The target, a GST N-terminal domain-containing protein: MALTFYHVEWCPECLIVRDKLEELGVPYESVIVPDLRPLRKKVFEVSGQYYVPVLKDGDKVLSETRDILSYLETTYGSKAARS

The starting binder, a 124-residue nanobody: EVQLLESGGGEVQPGGSLRLSCAASGFTLSDYVTSWYRQAPGKQREWVSTISTKGTTYYAESVKGRFTISRDNAKNTLYLQMSSLRAEDTAVYYCATLSAWFYGDGTYEILYYWGQGTLVTVKP

The two are predicted to dock like this:
């Protein structure tokens, strides 16, 4: 099951999450959204708010960068790399 | 001790150039996403430019083609080369780093470090 990551390329918090995804080697679908928050319909539809980053993994939706990083580490960290 | 120290601000004529510097101490700058922001009097702080840990650069539309962000890892310093300056570029410019702090309970916290700012004035 692939992760879906809603982000803006220049966003510093999005950059940190992308770097973590690449560090962990986790495949994900990249959904780049508009720079202007009111135009981010996809983000609102999935999360109920307009800020990025947002990570979706099946039914789970995470919209805080700290929660995203914690989730990625515990779910796909060194234990996940061994399997 | 972690510190970001901006310099290079000053007064300049329209069309002029300045190079801002942000010297980092207490940490390795290239390990973090680093950015320039600016704040004009009475306005909200505005994003200007970002350089990723991999060296990829990003710019606000209002400064593309005129400003260049770069990093000198040997000097642990972030730069903003500004050219073709306009009156609307007048602001206090801040450098900032964004870090993710790992807690012992397996959680992260997101921390911003800010410099004190350097003033750029573009004369009318």
């Amino acid at each position: 099951m692939a992760l879906t990551f809603y982000h803006v390329e220049w966003c510093p918090e999005c950059l940190i999450v992308r770097d973590k995804l690449e560090e962990l080697g986790v495949p994900y679908e990249s959904v780049i959204v508009p720079d202007l928050r009111p135009l981010r319909k996809k983000v609102f539809e999935v999360s109920g708010q307009y800020y990025v980053p947002v990570l979706k993994d099946g039914d789970k939706v995470l919209s805080e960068t700290r929660d995203i990083l914690s989730y990625l580490e515990t779910t796909y960290g060194s234990k996940a790399a061994r399997s | 001790e972690v510190q970001l120290l901006e310099s290079g601000g000053g007064e300049v004529q329209p069309g002029g150039s300045l190079r801002l510097s942000c010297a980092a101490s207490g940490f390795t700058l290239s390990d973090y996403v680093t950015s320039w922001y600016r704040q004009a009097p009475g306005k909200q702080r505005e994003w200007v430019s970002t350089i990723s840990t991999k060296g990829t650069t990003y710019y606000a539309e209002s400064v593309k083609g005129r400003f260049t962000i770069s990093r000198d890892n040997a000097k642990n310093t972030l730069y903003l080369q500004m050219s073709s300056l306009r009156a609307e570029d007048t602001a206090v410019y801040y450098c900032a780093t964004l870090s993710a702090w790992f807690y012992g309970d397996g959680t992260y916290e997101i921390l911003y470090y800010w410099g004190q700012g350097t003033l750029v004035t573009v004369k009318p």

The site covered a target loop carrying E9 and W10, helical residues from P12 to E22, and a second helical stretch from T65 to T74. Numbering runs sequentially along each chain and follows no antibody scheme. Every structure and binding effect here was computed, and none was measured. Each variant was built from and compared with the best design so far, called the working design.

## Y58F

Binder Y58, in CDR2, lay against target E9, W10 and L15. Changing it to phenylalanine did essentially nothing to predicted binding, so tyrosine stayed. F58 kept the same neighbours, suggesting that the hydroxyl added little.

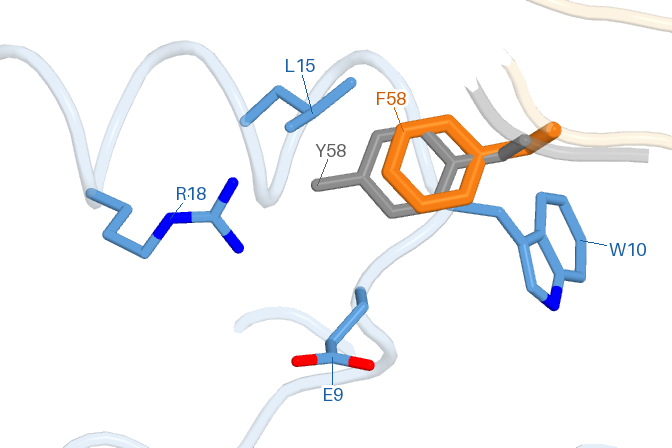
Y58F, with the old side chain gray, the new one orange, and target E9, W10, L15 and R18 blue. In every panel, a dashed line is a polar contact in that particular model; a bond that most other predictions lack is treated as absent in the text.

## T107S

Binder T107, in CDR3, only grazed target S70. With serine there, modelled recognition was intact but no better, and threonine stayed. S107 made the same glancing contact.

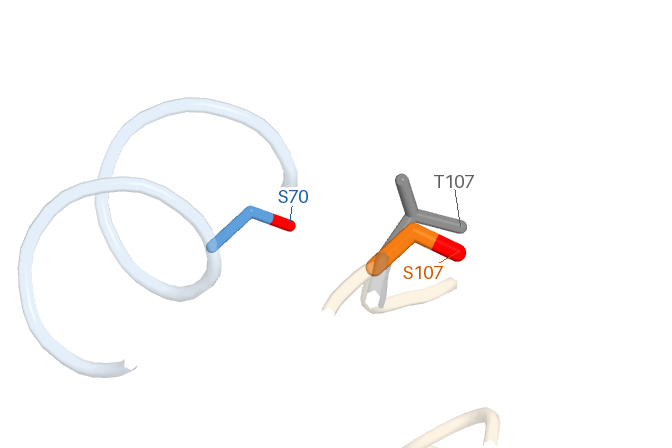
T107S beside target S70.

## T50F

Binder T50 brushed target W10, P12 and L15. With phenylalanine introduced, predicted affinity fell sharply. The variant could not be placed reliably, perhaps because the ring needed more room than this spot offered.

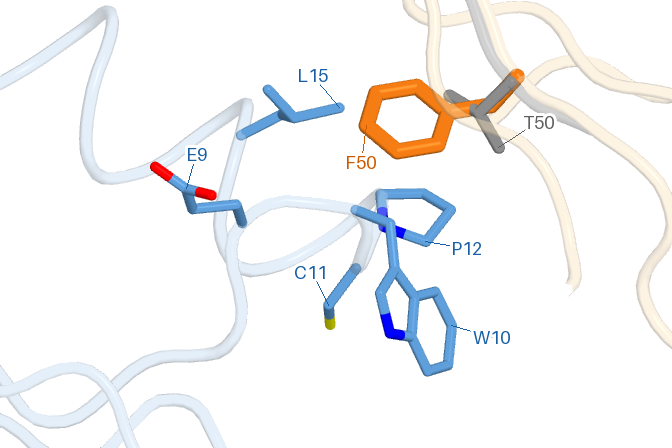
T50F laid onto the working design's pose, near target W10, P12 and L15.

## L98N/E109M

In CDR3, L98 rested on target P12, E13 and I16, while E109 formed a salt bridge with target R66. The double change brought a decrease in computed binding and left the pose uncertain. Losing nonpolar packing, the charge pair or both could have been responsible.

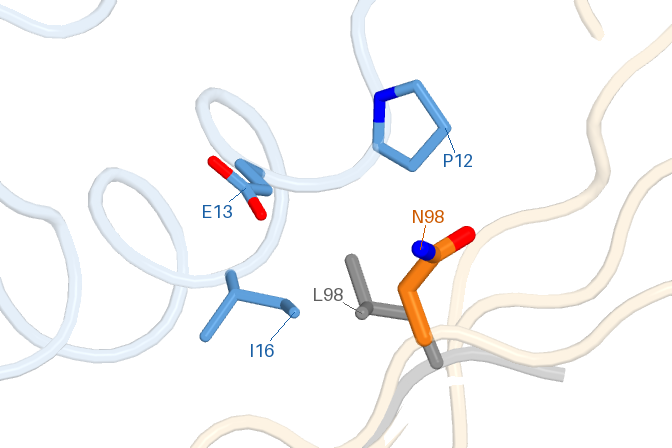
L98N with target P12, E13 and I16.

## I110E

Binder I110, also in CDR3, sat against target T65 and R66. The glutamate variant was predicted to bind worse than the working design. No dependable pose emerged, but burying a charge may have cost more than pairing with R66 could repay.

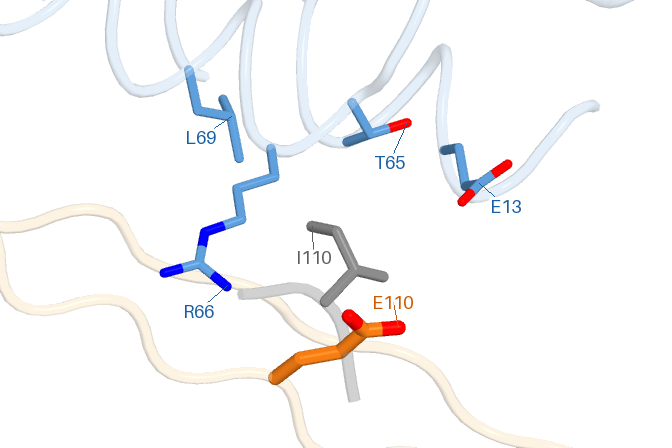
I110E near target E13, T65, R66 and L69.

## I110Q

Glutamine offered an uncharged replacement for the same isoleucine beside target T65 and R66. It loosened predicted binding, and the pose was again unsettled. Charge alone therefore seemed an incomplete explanation, and the position probably preferred a hydrophobic side chain.

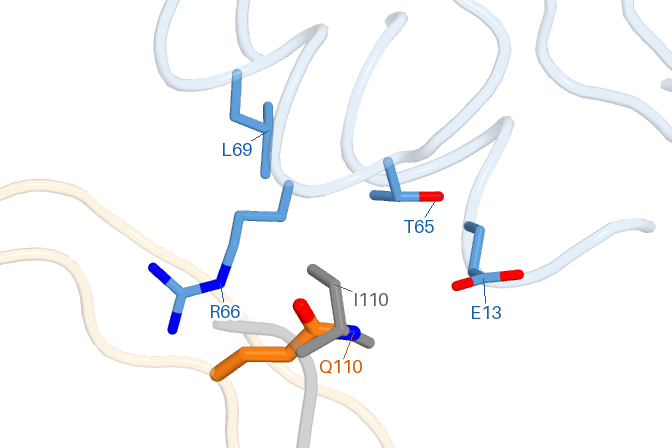
I110Q near target E13, T65, R66 and L69.

## Y58I/I110Y

This variant replaced binder Y58, on target E9, W10 and L15, along with binder I110, on target T65 and R66. Predicted binding was greatly reduced. With no trustworthy pose and both changes made together, removing one ring could not be separated from adding the other.

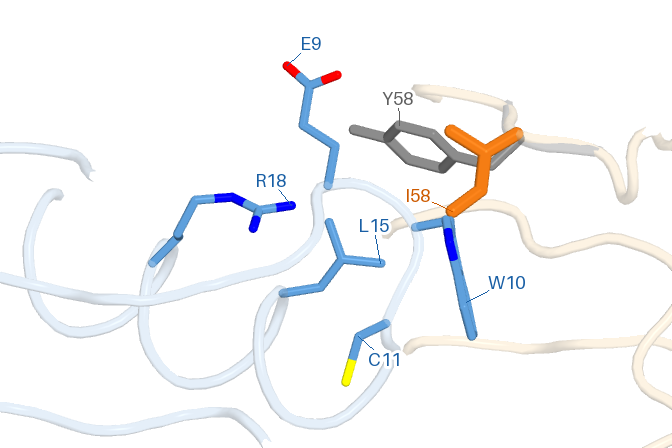
Y58I laid onto the working design's pose, near target E9, W10 and L15.

## S99G/F102L

In CDR3, S99 had no consistent target contact, and F102 leaned on target E73. Modelled recognition was better in the S99G/F102L variant, which became the working design.

L102 still met E73, and G99 gained no firm partner. Binder Y108 lost its packing against target S70 and its hydrogen bond to E73. These contacts did not explain the gain or show which change produced it.

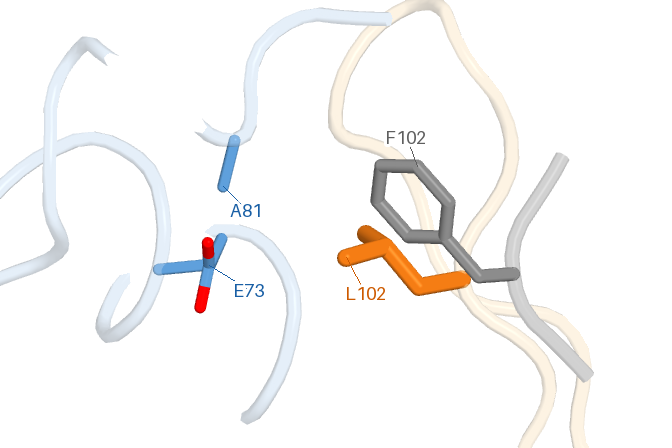
F102L with target E73 and A81.

## I110L

Binder I110, the neighbour of target T65 and R66, was changed to its isomer leucine. Predicted affinity rose, and the change was kept. L110 lay against target E13 and T65, reaching both helical stretches. Moving the branch one carbon outward probably improved the fit while keeping the side chain hydrophobic.

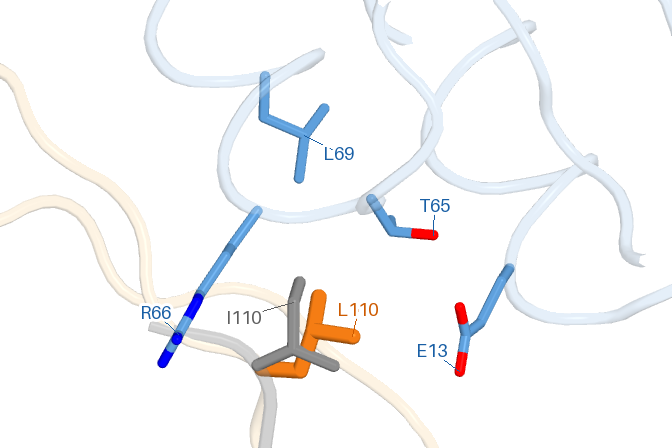
I110L among target E13, T65, R66 and L69.

## L110N

Asparagine then replaced that leucine between target E13 and T65. The result was a large decrease in computed binding. N110 still touched target T65 and R66, but an amide is costly to strip of water, which may explain why it fared poorly despite its leucine-like shape.

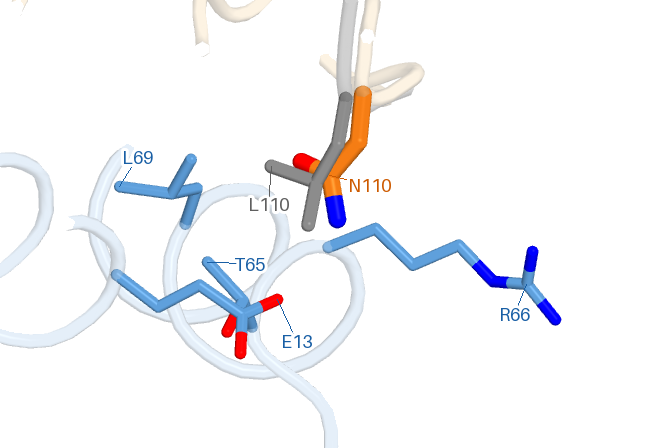
L110N among target E13, T65, R66 and L69.

## E109D

Binder E109, paired with target R66, was shortened to aspartate. Expected binding was about equal to that of the working design, which kept glutamate. D109 also formed the salt bridge, so either length appeared sufficient.

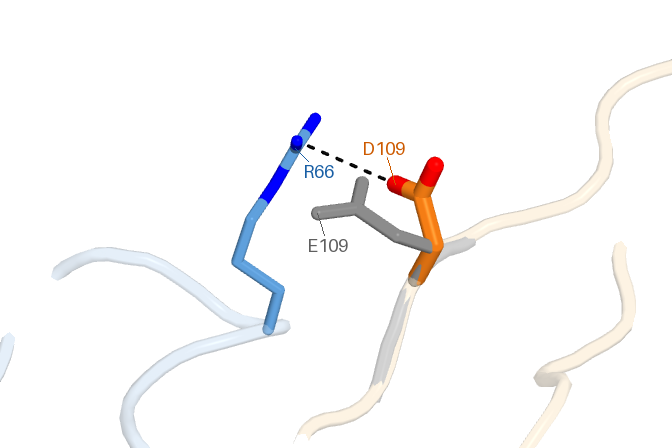
E109D beside target R66.

## G99S

Binder G99, by now just brushing target I16, was returned to serine. This loosened predicted binding. S99 found no lasting contact, and binder S52 lost its packing on target L15. The reversal showed that glycine contributed in its own right, possibly by allowing a CDR3 backbone shape less accessible to serine.

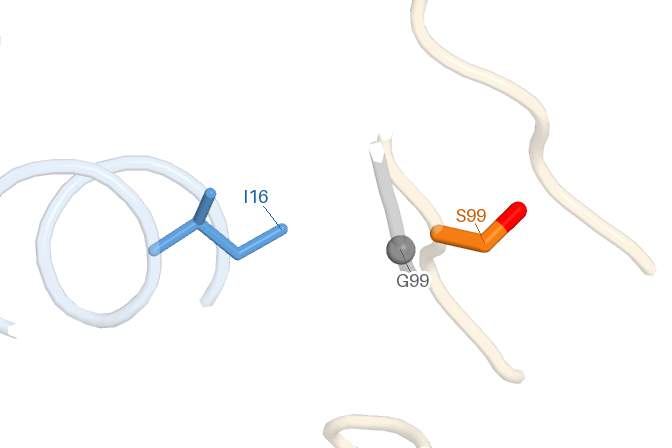
G99S near target I16.

## L98I

Binder L98, resting on target P12, E13 and I16, became isoleucine. The prediction was reduced binding. I98 touched the same residues, so the contacts gave no explanation, though branching next to the backbone may have fitted less comfortably.

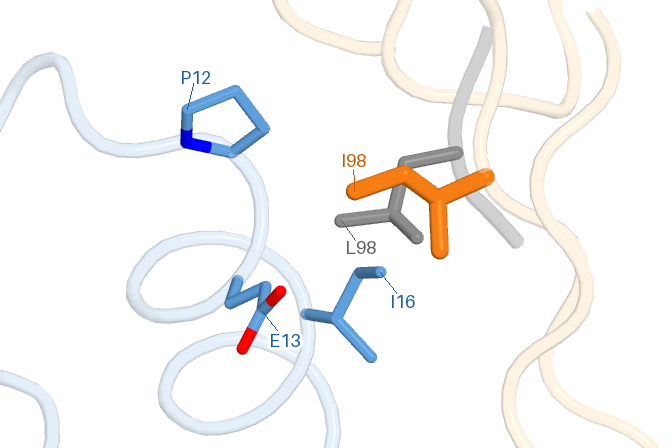
L98I with target P12, E13 and I16.

## T53R

In CDR2, T53 had initially hydrogen-bonded to target D19 but now only skimmed it. Modelled recognition was better with arginine, and this variant became the working design. R53 lay against D19 and formed a salt bridge with it. Its length and positive charge likely suited the acidic side chain.

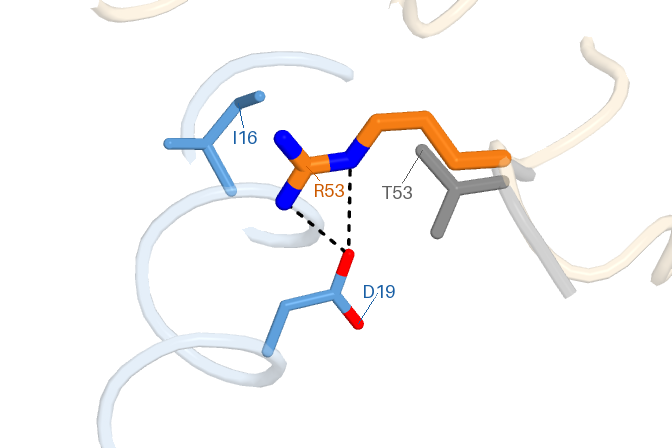
T53R with target I16 and D19.

## G104P

Binder G104, in CDR3, had no regular contact with the target. With proline introduced, predicted affinity held steady, and the change was not kept. P104 also lacked a partner, and the loop apparently tolerated the stiffer residue.

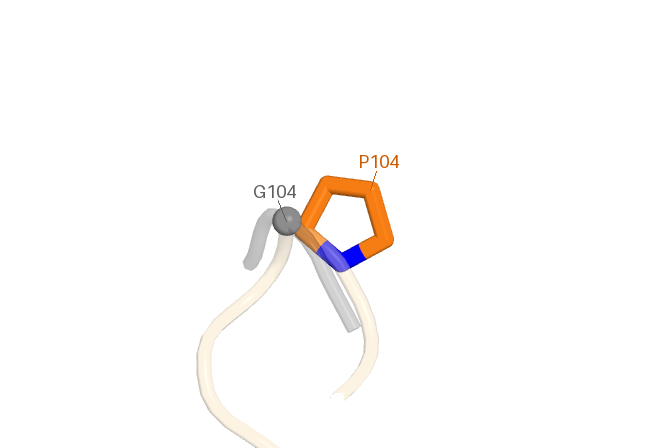
G104P, with no target residue close enough to draw.

## R53Y

Tyrosine replaced binder R53, the salt-bridge partner of target D19. Computed binding decreased. Y53 still lay against D19 but offered no positive charge, and the neighbouring bridge from binder K54 to target E22 also disappeared. This acidic patch seemed to reward charge more than bulk.

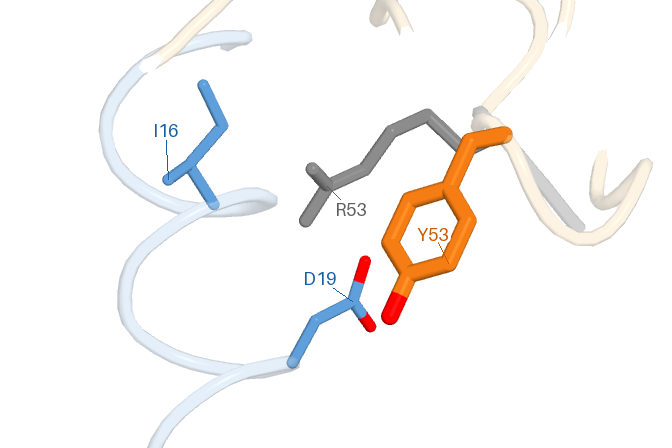
R53Y with target I16 and D19.

## Y58K

Binder Y58, spanning target E9, W10 and L15, became lysine. The variant was predicted to bind far worse than the working design. K58 gained a salt bridge to E9 and still touched W10, but both it and binder S52 lost their packing on L15. The new charge pair apparently could not replace the ring's broad nonpolar surface.

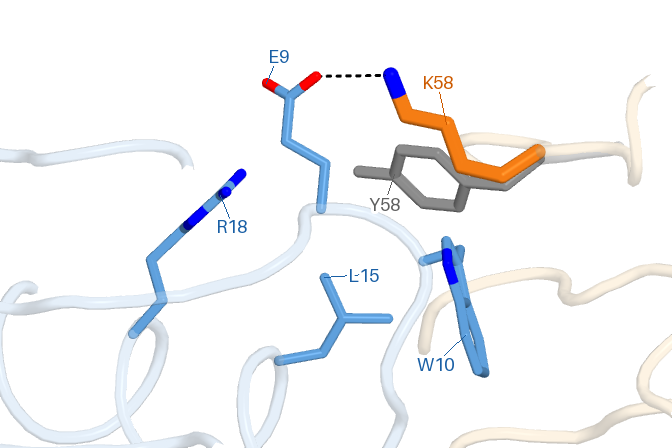
Y58K with target E9, W10, L15 and R18.

## T50L

In the working design, binder T50 now hydrogen-bonded to the backbone of target W10. Substituting leucine loosened predicted binding. L50 pressed against target W10, P12 and L15 but had no hydroxyl to make that bond. Together with T50F, this suggested a tight space suited to a small polar residue.

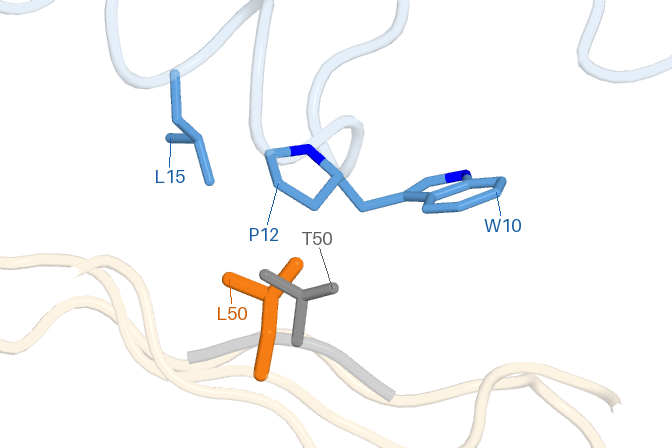
T50L with target W10, P12 and L15.

## Y108R

Binder Y108 nestled against target K20, L69 and E73, with a hydrogen bond to K20 and a backbone hydrogen bond to S70. Changing it to arginine greatly reduced predicted binding. R108 held no stable contact with the target. The ring had probably anchored this part of CDR3, and a positive charge may have been unwelcome beside K20.

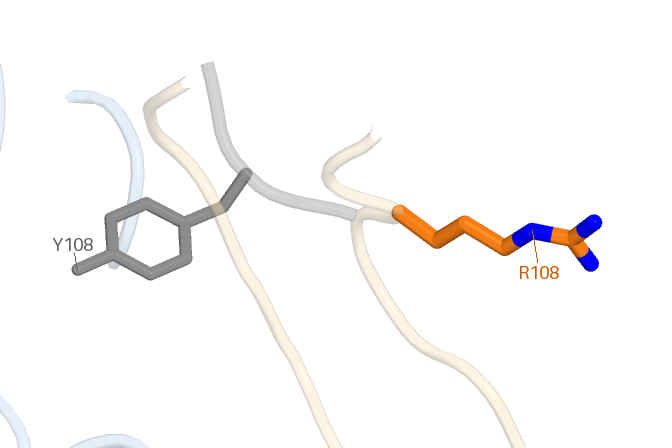
Y108R, with the old binder laid onto the new pose and no target residue close enough to draw.

## What the target wants

The best design overall carried T53R/S99G/F102L/I110L: EVQLLESGGGEVQPGGSLRLSCAASGFTLSDYVTSWYRQAPGKQREWVSTISRKGTTYYAESVKGRFTISRDNAKNTLYLQMSSLRAEDTAVYYCATLGAWLYGDGTYELLYYWGQGTLVTVKP

Its predicted binding was far better than that of the start, with moderate confidence in the modelled interface.

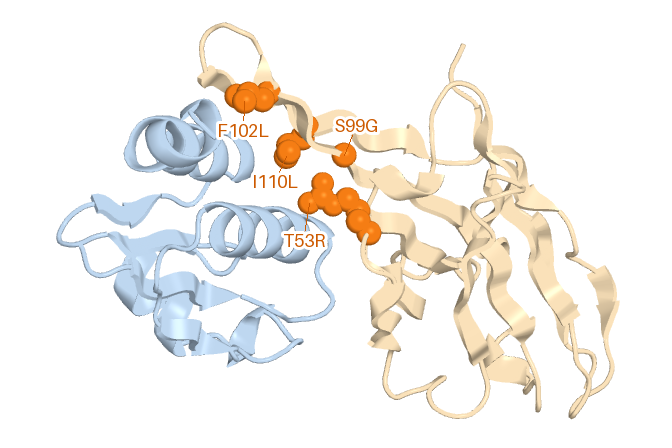
The whole final complex, with the target pale blue, the binder pale orange and the side chains that differ from the start as orange spheres.

Around target W10, P12 and L15, the predictions favored an aromatic ring at binder position 58 and a small, hydrogen-bonding threonine at 50. The target's acidic D19 and E22 were met by binder R53 and K54. Binder V33, W47, S52 and Y112 also made contacts but, like K54, were never varied.

In CDR3, the predictions favored leucine over isoleucine at both 98 and 110, glycine at 99 and tyrosine at 108. Either acidic residue at 109 paired with target R66. Binder L102 rested on target E73, though its contribution was never isolated.

They argued against bulk at 50, polar side chains at 110, giving up the positive charge at 53, and trading the ring at 58 or 108 for a long basic side chain, even with an acidic target residue nearby.